Residue replacements in a minibinder against a WxL domain-containing protein

The target was a WxL domain-containing protein from Streptosporangiaceae, possibly a single domain of it.

Target sequence: MTLTELTSSFTLTGVPRDVVTTAAPVTMRVTTNNFAGYTVTVQPTTPNLLPSIAGSTDVIPASLLEVSGPAQVGTFTPLNPGTPVVVDTKPSASASTGDVIANNYRITIPFVRPDIYRGTLNYIATTL

Starting binder sequence: SPARVYVRRLPPMSPAEIARMLEIVRRQYREAERRAEEEGLDEEERWAHAQNFIVIDQDREEYQRPGEEEPPPQ

Backbone model:
């Protein structure tokens, strides 16, 4: 099995209290011959998104970032540093050319100092 | 036996793009401070209109359970 063509980064921009959503989805391709199927999960690698200006101690909890993939069926689920969120599940092999999966991200921007808040998400593809 | 895990890092957002965003952030910080001093704004009022950037980089893992491994390609 392979997880390929994953969007490498994205940005959300706004002022405190804005609800902002990705303009372009995070996309990826799953290719597997495993007839039992596969699951795709996502998890932040750290509990907080970290500021970039030296000396700042403001953080954004990674759990404020929400994901919507096929498994969310039109809703958004908060990310969880302790438990990966399932974004897609298929009970069969992918198409021979692979299955393209799209995720959107949403956040309500908290009241923090203006900065670049950075984090890393880990996408995990698992055969069933 | 334990499952096989394949971890691949993707390129993070480039330093040049981050530097450009930092210039924007620093300008907004200075403008917000100047306005707050002139108008006597508290901290919430100071930052209420200042733009933030949330930058997310992504990594991937591929996990295969023993006995469910795909046949090797021909």
């Amino acid at each position: 099995m392979t997880l390929t063509e994953l969007t490498s980064s994205f940005t959300l921009t706004g002022v405190p209290r804005d609800v902002v959503t990705t303009a372009a989805p995070v996309t990826m391709r799953v290719t597997t011959n495993n007839f039992a199927g596969y699951t795709v999960t996502v998890q932040p690698t750290t509990p907080n998104l970290l500021p970039s200006i030296a000396g700042s101690t403001d953080v954004i909890p990674a759990s404020l970032l929400e994901v919507s993939g096929p498994a969310q069926v039109g809703t958004f689920t908060p990310l969880n540093p302790g438990t990966p969120v399932v974004v897609d599940t298929k009970p069969s092999a992918s198409a021979s050319t692979g299955d393209v999966i799209a995720n959107n991200y949403r956040i309500t921007i908290p009241f923090v100092r203006p900065d670049i808040y950075r984090g890393t998400l880990n996408y995990i593809a698992t055969t069933l | 036996s334990p499952a096989r895990v394949y971890v691949r890092r993707l390129p993070p957002m480039s330093p040049a793009e981050i530097a450009r965003m930092l210039e924007i952030v620093r300008r907004q910080y200075r403008e917000a401070e100047r306005r707050a001093e002139e108008e006597g704004l508290d901290e919430e009022e100071r930052w209420a209109h200042a733009q933030n950037f949330i930058v997310i980089d992504q990594d991937r893992e591929e996990y295969q359970r023993p006995g469910e491994e795909e046949p090797p390609p021909q």

All structures were predicted, and effects on binding were judged from those predictions rather than measured.

(1) The first design introduced Ile54→Thr + Glu61→Met + Glu68→Ser into the binder. Ile54, in its second strand, had packed against target Leu49, Ile60 and Ile107, Glu61 had hydrogen-bonded to Asn122, and Glu68 had only grazed the target. Predicted binding moved sharply downward, and the starting design was retained. Ser68 gained a hydrogen bond to target Thr127, but Met61 lost the one to Asn122 and Thr54 kept only its backbone pairing. Threonine was probably too small and polar for that hydrophobic site.

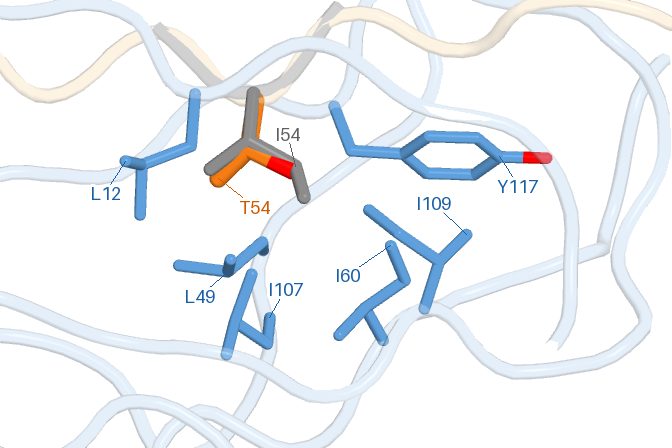
Ile54→Thr near target Leu49, Ile60 and Ile107, with the old side chain gray, the new one orange and target residues blue. The close-ups each come from a single predicted structure, whose polar contacts are dashed; the text follows the consensus of the predictions, so the two can differ.

(2) In Leu22→Met + Tyr29→Lys + Gln58→His, the first-helix residues Leu22 and Tyr29 had touched target Ile116 and Arg113/Pro114, respectively, while Gln58 had lain against Ser8, Phe10, Val26 and Tyr123. This binder was predicted to be tighter than the start, and all three replacements were carried forward. His58 kept the glutamine's hydrogen bonds and also reached target Leu6, Ser9 and Leu121, suggesting that a flat, polar ring filled the site more completely. Met22 added target Ser52 and Ile53, whereas Lys29 retained only Pro114.

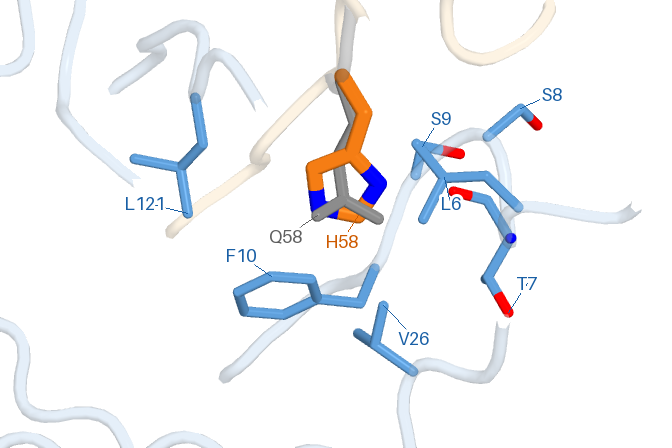
Gln58→His among target Leu6, Ser8, Phe10, Val26 and Leu121.

(3) Glu43→Asp + Val55→Ala + Glu61→Thr altered a salt bridge to target Arg113, packing on Ile116 and Arg118, and a hydrogen bond to Asn122, in that order. Modelling indicated essentially unaltered binding, and design 2 was kept. The bridge and the valine's packing disappeared, so both seemed dispensable here. Ala55 preserved the backbone pairing, and Thr61 still bonded to target Asn122.

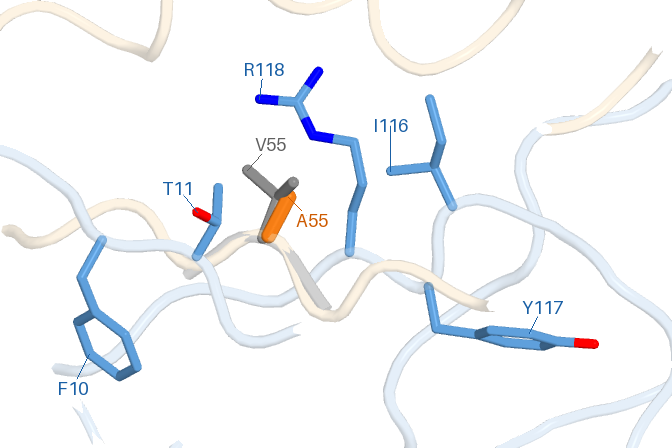
Val55→Ala beside target Ile116, Tyr117 and Arg118.

(4) Val55→Ile + His58→Arg + Asp59→Glu lay entirely in the second strand. Val55 had touched target Ile116 and Arg118, His58 had filled the site around Phe10, and Asp59 had paired with the backbone of Leu121 and Tyr123. The predicted direction was steeply downward, and design 2 stood. Ile55 kept the valine's contacts, but Arg58 touched only target Leu6 and Ser8, and Glu59 lost its pairing with Tyr123. A long, charged side chain was probably ill suited to the largely hydrophobic histidine site.

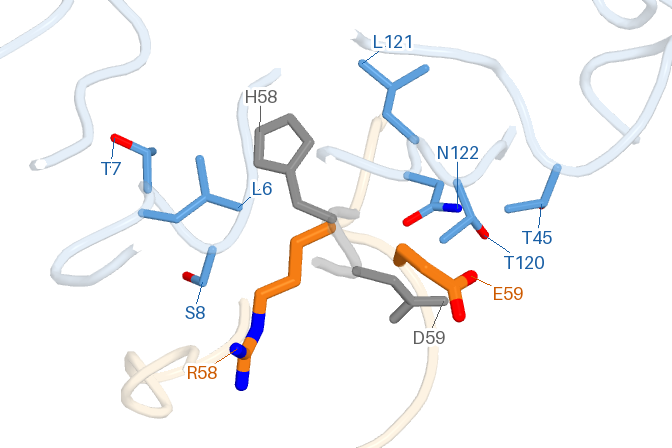
His58→Arg + Asp59→Glu near target Leu6, Ser8, Leu121 and Asn122.

(5) Before Pro11→Asn + Ala50→Pro + Glu62→Lys, Pro11 had brushed target Ser8, the loop residue Ala50 had rested on Pro114, and Glu62 had touched Thr2 and bonded to the Leu3 backbone. The variant was expected to bind far more loosely than the best design so far and was discarded. The pose shifted, and although Pro50 still met target Pro114, Lys62 had no stable partner. Lysine cannot accept a hydrogen bond as glutamate does, which may have released the target's N-terminal segment.

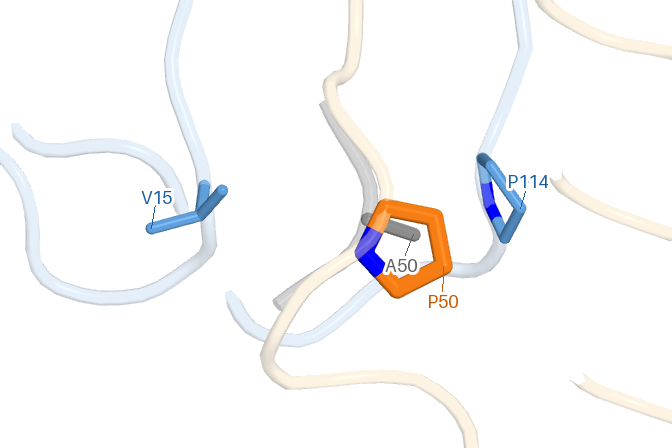
Ala50→Pro beside target Val15 and Pro114.

(6) His49→Tyr + His58→Ile + Glu62→Asn replaced a residue at the fringe of target Val15, the ring against Phe10, and the contact with Thr2 and Leu3. Modelled binding was severely impaired, and nothing was carried forward. The binder moved, and none of the new residues held a steady contact. Branched isoleucine offers neither histidine's flat shape nor its side-chain hydrogen bonding, but the shift obscured the individual effects.

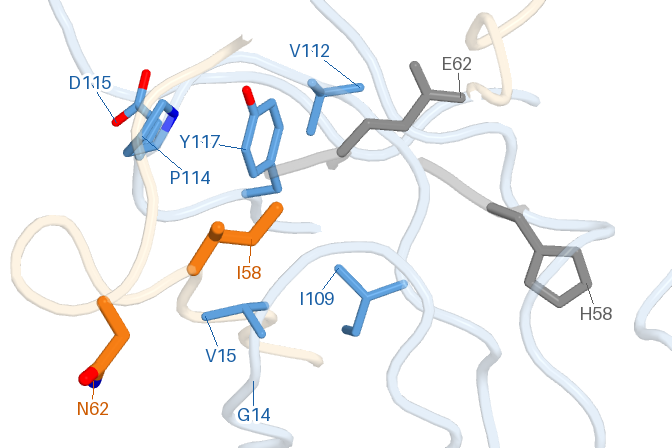
His58→Ile + Glu62→Asn, with the old binder superimposed on the new pose and target Gly14, Val15, Pro114 and Tyr117 drawn.

(7) In Arg60→Met + Arg65→Leu + Glu68→Asp, the arginines had bonded to the backbone of target Leu3 and Leu128, respectively, and Glu68 had lain just within reach of Asn34. Predicted binding moved in neither direction, leaving design 2 in place. Met60 packed against target Leu3, Leu6 and Tyr123, Leu65 met Thr127, and Asp68 bonded to Asn34 and Thr127. These gains may have offset the lost arginine bonds.

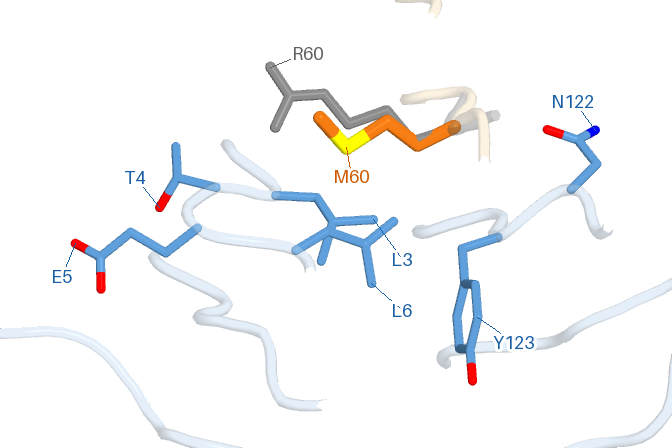
Arg60→Met near target Leu3, Leu6 and Tyr123.

(8) The next design was Asn52→Tyr + Asp59→Ser + Glu61→Val. Asn52, at the start of the second strand, had bonded to the backbone of target Asp115, while Asp59 and Glu61 had both touched Asn122. The binder was predicted to be looser than design 2 and was set aside. Tyr52 spread over target Pro16, Ile109 and Val112 to Pro114 but lost the Asp115 bond. Ser59 bonded to target Asn122, whereas Val61 lost both that residue and its pairing with Ala125. The added packing apparently did not repay the lost hydrogen bonds.

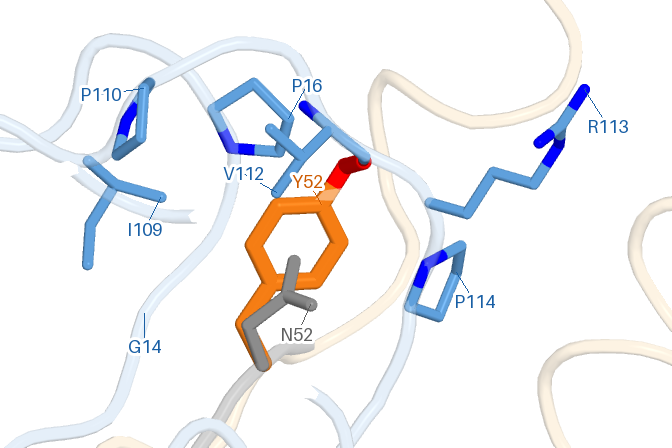
Asn52→Tyr among target Gly14, Pro16, Ile109, Val112 and Pro114.

(9) In Leu10→Ser + Glu44→Asp + Phe53→Leu, Leu10 had packed on target Leu6 and Ser8, Glu44 had formed a salt bridge with Arg17 and touched Phe111, and Phe53 had covered Thr11, Thr13 and Ile116. Modelling showed strongly impaired binding, so design 2 was retained. Ser10 no longer reached target Leu6, Asp44 lost the bridge, and Leu53 lost Thr13. Each side chain had become smaller, and the losses plausibly accumulated.

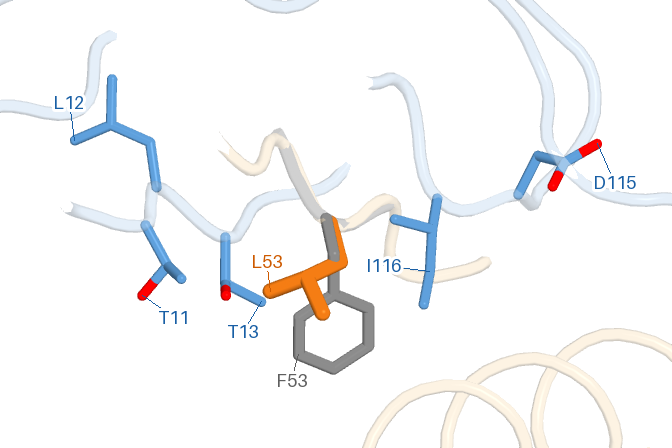
Phe53→Leu beside target Thr11, Thr13 and Ile116.

(10) Ala50→Val + Asp59→Asn + Tyr63→Arg changed residues that had touched target Pro114, Asn122 and Thr126, respectively. The predicted direction was upward, and this became the best design so far, with all three replacements kept. Val50 stayed on target Pro114, and Asn59 retained its backbone pairing. Arg63 added packing on target Ile124 and a backbone bond to Thr127, while binder Arg65 and Glu68 also gained contacts nearby. Firmer pairing at the strand's end was a likely contributor, although no replacement was tested alone.

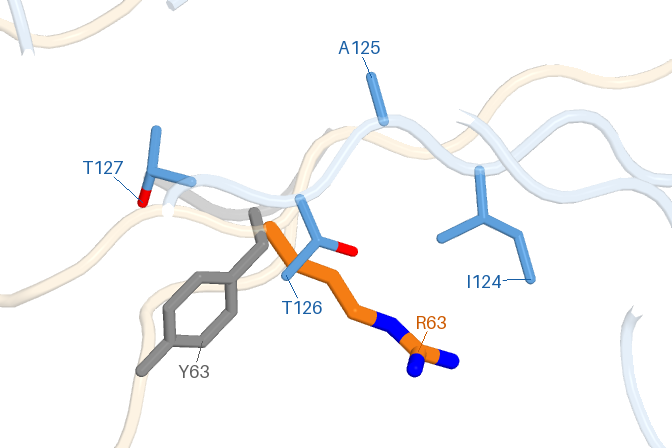
Tyr63→Arg along target Ile124 to Thr127.

(11) Before Ala48→Phe + Asn52→Glu + Arg63→Met, Ala48 had scarcely met target Val15 and Pro16, Asn52 had bonded to Gly14 and Asp115, and Arg63 had lain along Ile124 to Thr127. This binder was expected to be far looser than design 10 and was dropped. No reliable complex was obtained, so new contacts could not be assigned. One possibility was that glutamate, unable to donate a side-chain hydrogen bond, could not substitute for asparagine beside target Asp115.

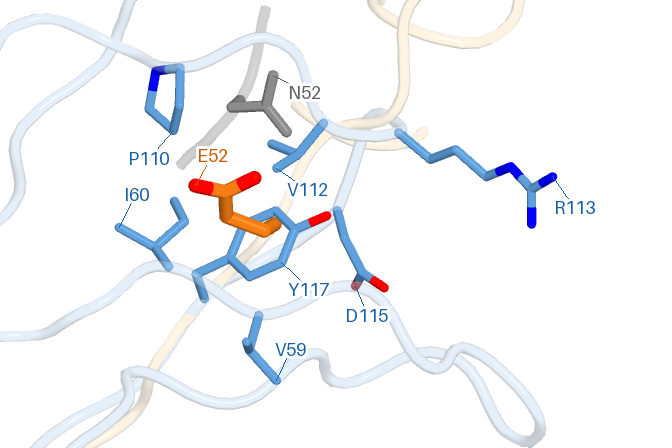
Asn52→Glu superimposed on the earlier design's pose, near target Val112, Arg113, Asp115 and Tyr117.

(12) Phe53→Tyr + Ile56→Val + Asp57→Met affected the middle of the interface. Phe53 had covered target Thr13 and Ile116, Ile56 had packed among Phe10, Leu49, Leu65 and Leu121, and Asp57 had formed a salt bridge with Arg118. Modelled binding was greatly impaired, and design 10 stood. The prediction gave no dependable pose. Valine may have underfilled the hydrophobic site, and methionine could not have preserved the charge pair.

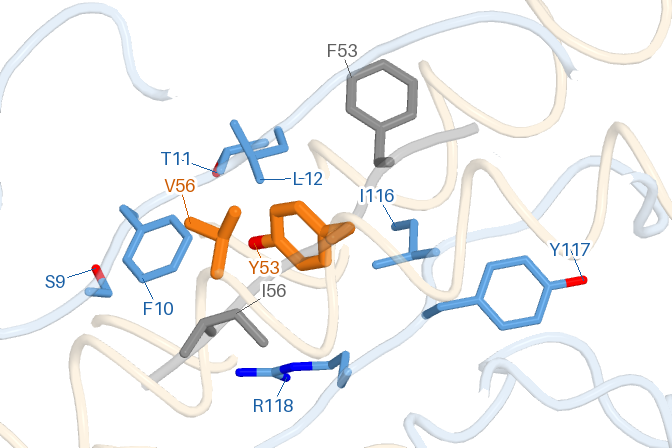
Ile56→Val + Phe53→Tyr superimposed on the earlier design's pose, near target Phe10, Leu12, Ile116 and Arg118.

(13) In Ile18→Asp + His58→Gln + Arg60→Tyr, the original residues had contacted target Arg118, the Phe10 site and Leu3, respectively. Predicted binding moved downward, and the replacements were not kept. Asp18 formed a salt bridge with target Arg118, but binder Asp57 lost its own, suggesting an exchange rather than a gain. Tyr60 added target Leu6 and Tyr123, while Gln58 gave up Leu6, Ser9 and Leu121, consistent with a preference for histidine.

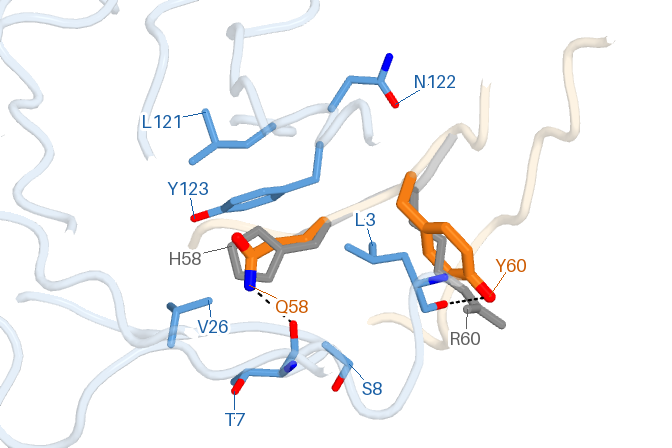
His58→Gln + Arg60→Tyr near target Leu3, Ser8, Val26, Leu121 and Tyr123.

(14) Glu43→Arg + Phe53→Tyr + Arg60→Ala altered the bridge to target Arg113, the ring over Thr13 and Ile116, and the bond to Leu3. The binder was predicted to be on par with design 10, which was retained. Arg43 paired with target Asp58 instead, Tyr53 reproduced the phenylalanine's contacts, and Ala60 still touched Leu3. The tolerance of tyrosine here pointed to positions 56 and 57 as the likelier causes in design 12.

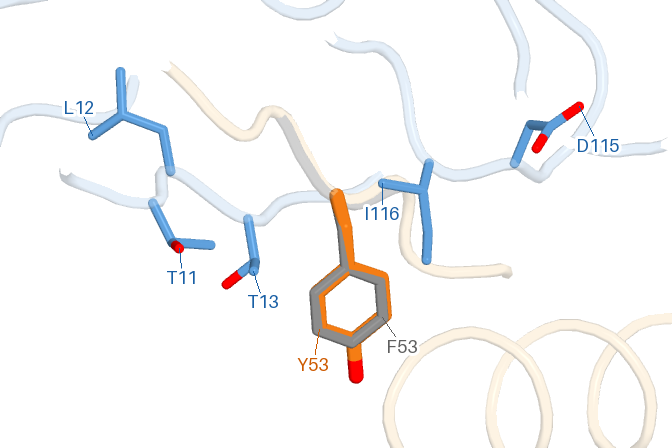
Phe53→Tyr beside target Thr11, Thr13 and Ile116.

(15) Before Val50→Thr + Glu62→Lys + Arg65→Tyr, Val50 had rested on target Pro114, Glu62 had held Thr2 and Leu3, and Arg65 had bonded to Thr127 and Leu128. Modelling indicated heavily impaired binding, and the design was discarded. Thr50 kept its contact, but Lys62 and Tyr65 made no lasting ones, and binder Arg60 and Glu61 lost hydrogen bonds. This end of the strand seemed to have frayed, again with lysine at position 62.

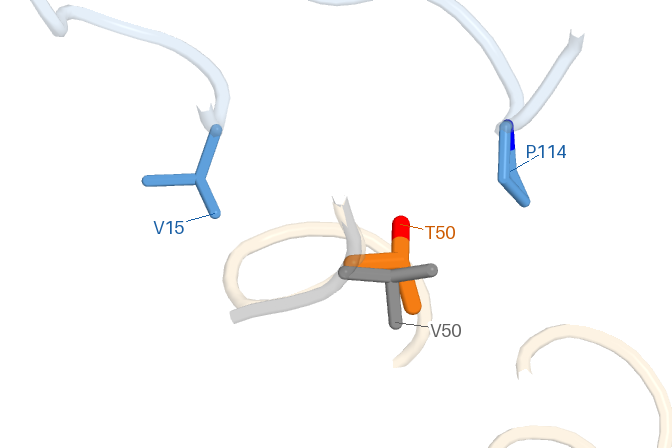
Val50→Thr beside target Val15 and Pro114.

(16) In Glu44→Tyr + Ile56→Met + Asn59→His, Glu44 had paired with target Arg17, Ile56 had occupied the site lined by Phe10 and Leu65, and Asn59 had bonded to the Leu121 and Tyr123 backbone. The predicted direction was sharply downward, and design 10 was kept. No trustworthy pose emerged, leaving the cause uncertain. Together with design 12, the result suggested that position 56 needed isoleucine's shape as well as its hydrophobicity, though the lost Arg17 bridge may also have mattered.

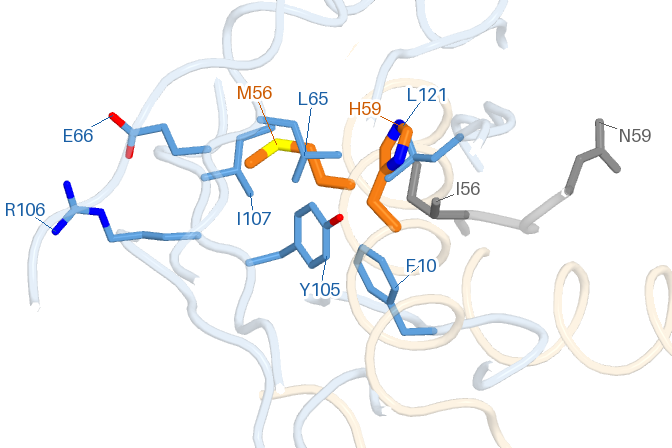
Ile56→Met + Asn59→His superimposed on the earlier design's pose, near target Phe10, Leu65, Ile107 and Leu121.

(17) His58→Gln + Glu62→Gly + Arg63→Trp replaced residues that had engaged the target's Phe10 site, Thr2 and Leu3, and Ile124 to Thr127, respectively. The binder was expected to be looser than the best design so far and was not adopted. Gln58 again covered less of its site, and Gly62 lost target Thr2 and Leu3. Trp63 gained a hydrogen bond to target Thr126 but lost the pairing with Thr127. Weakening at several points along the strand probably outweighed that gain.

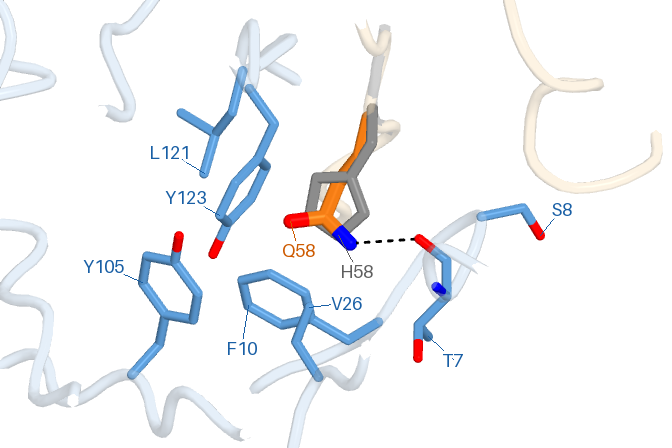
His58→Gln among target Ser8, Phe10, Val26, Leu121 and Tyr123.

Design 10 was the best overall. It carried Leu22→Met + Tyr29→Lys + Ala50→Val + Gln58→His + Asp59→Asn + Tyr63→Arg, had a confidently modelled interface, and was predicted to bind better than the start.

Final binder sequence: SPARVYVRRLPPMSPAEIARMMEIVRRQKREAERRAEEEGLDEEERWAHVQNFIVIDHNREERQRPGEEEPPPQ

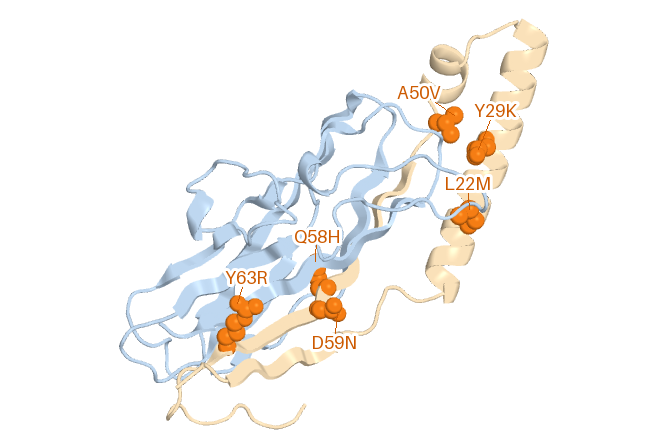
The whole final complex, with the target pale blue, the binder pale orange and side chains that differ from the start as orange spheres.

The predictions favored a binder strand, residues 52 to 63, that paired with target Ser8 to Gly14 on one side and Asp115 to Thr127 on the other. Because replacements came in groups, the preferences at single positions remained inferences. The target's hydrophobic sites appeared best served by isoleucine at binder positions 54 and 56 and by histidine at 58. Also favored were an aromatic ring at 53 over target Thr13 and Ile116, Asn52 beside target Asp115, Glu62 against the target's N-terminus, and Arg63 pairing through to target Thr127. Binder Glu44 and Asp57 supplied negative charge for target Arg17 and Arg118, while positions 43 and 60 accepted quite different side chains. The predictions argued against a small polar residue at 54, a change of shape at 56, arginine or isoleucine at 58, loss of glutamate at 62, and extra packing gained at the expense of the strand's hydrogen bonds.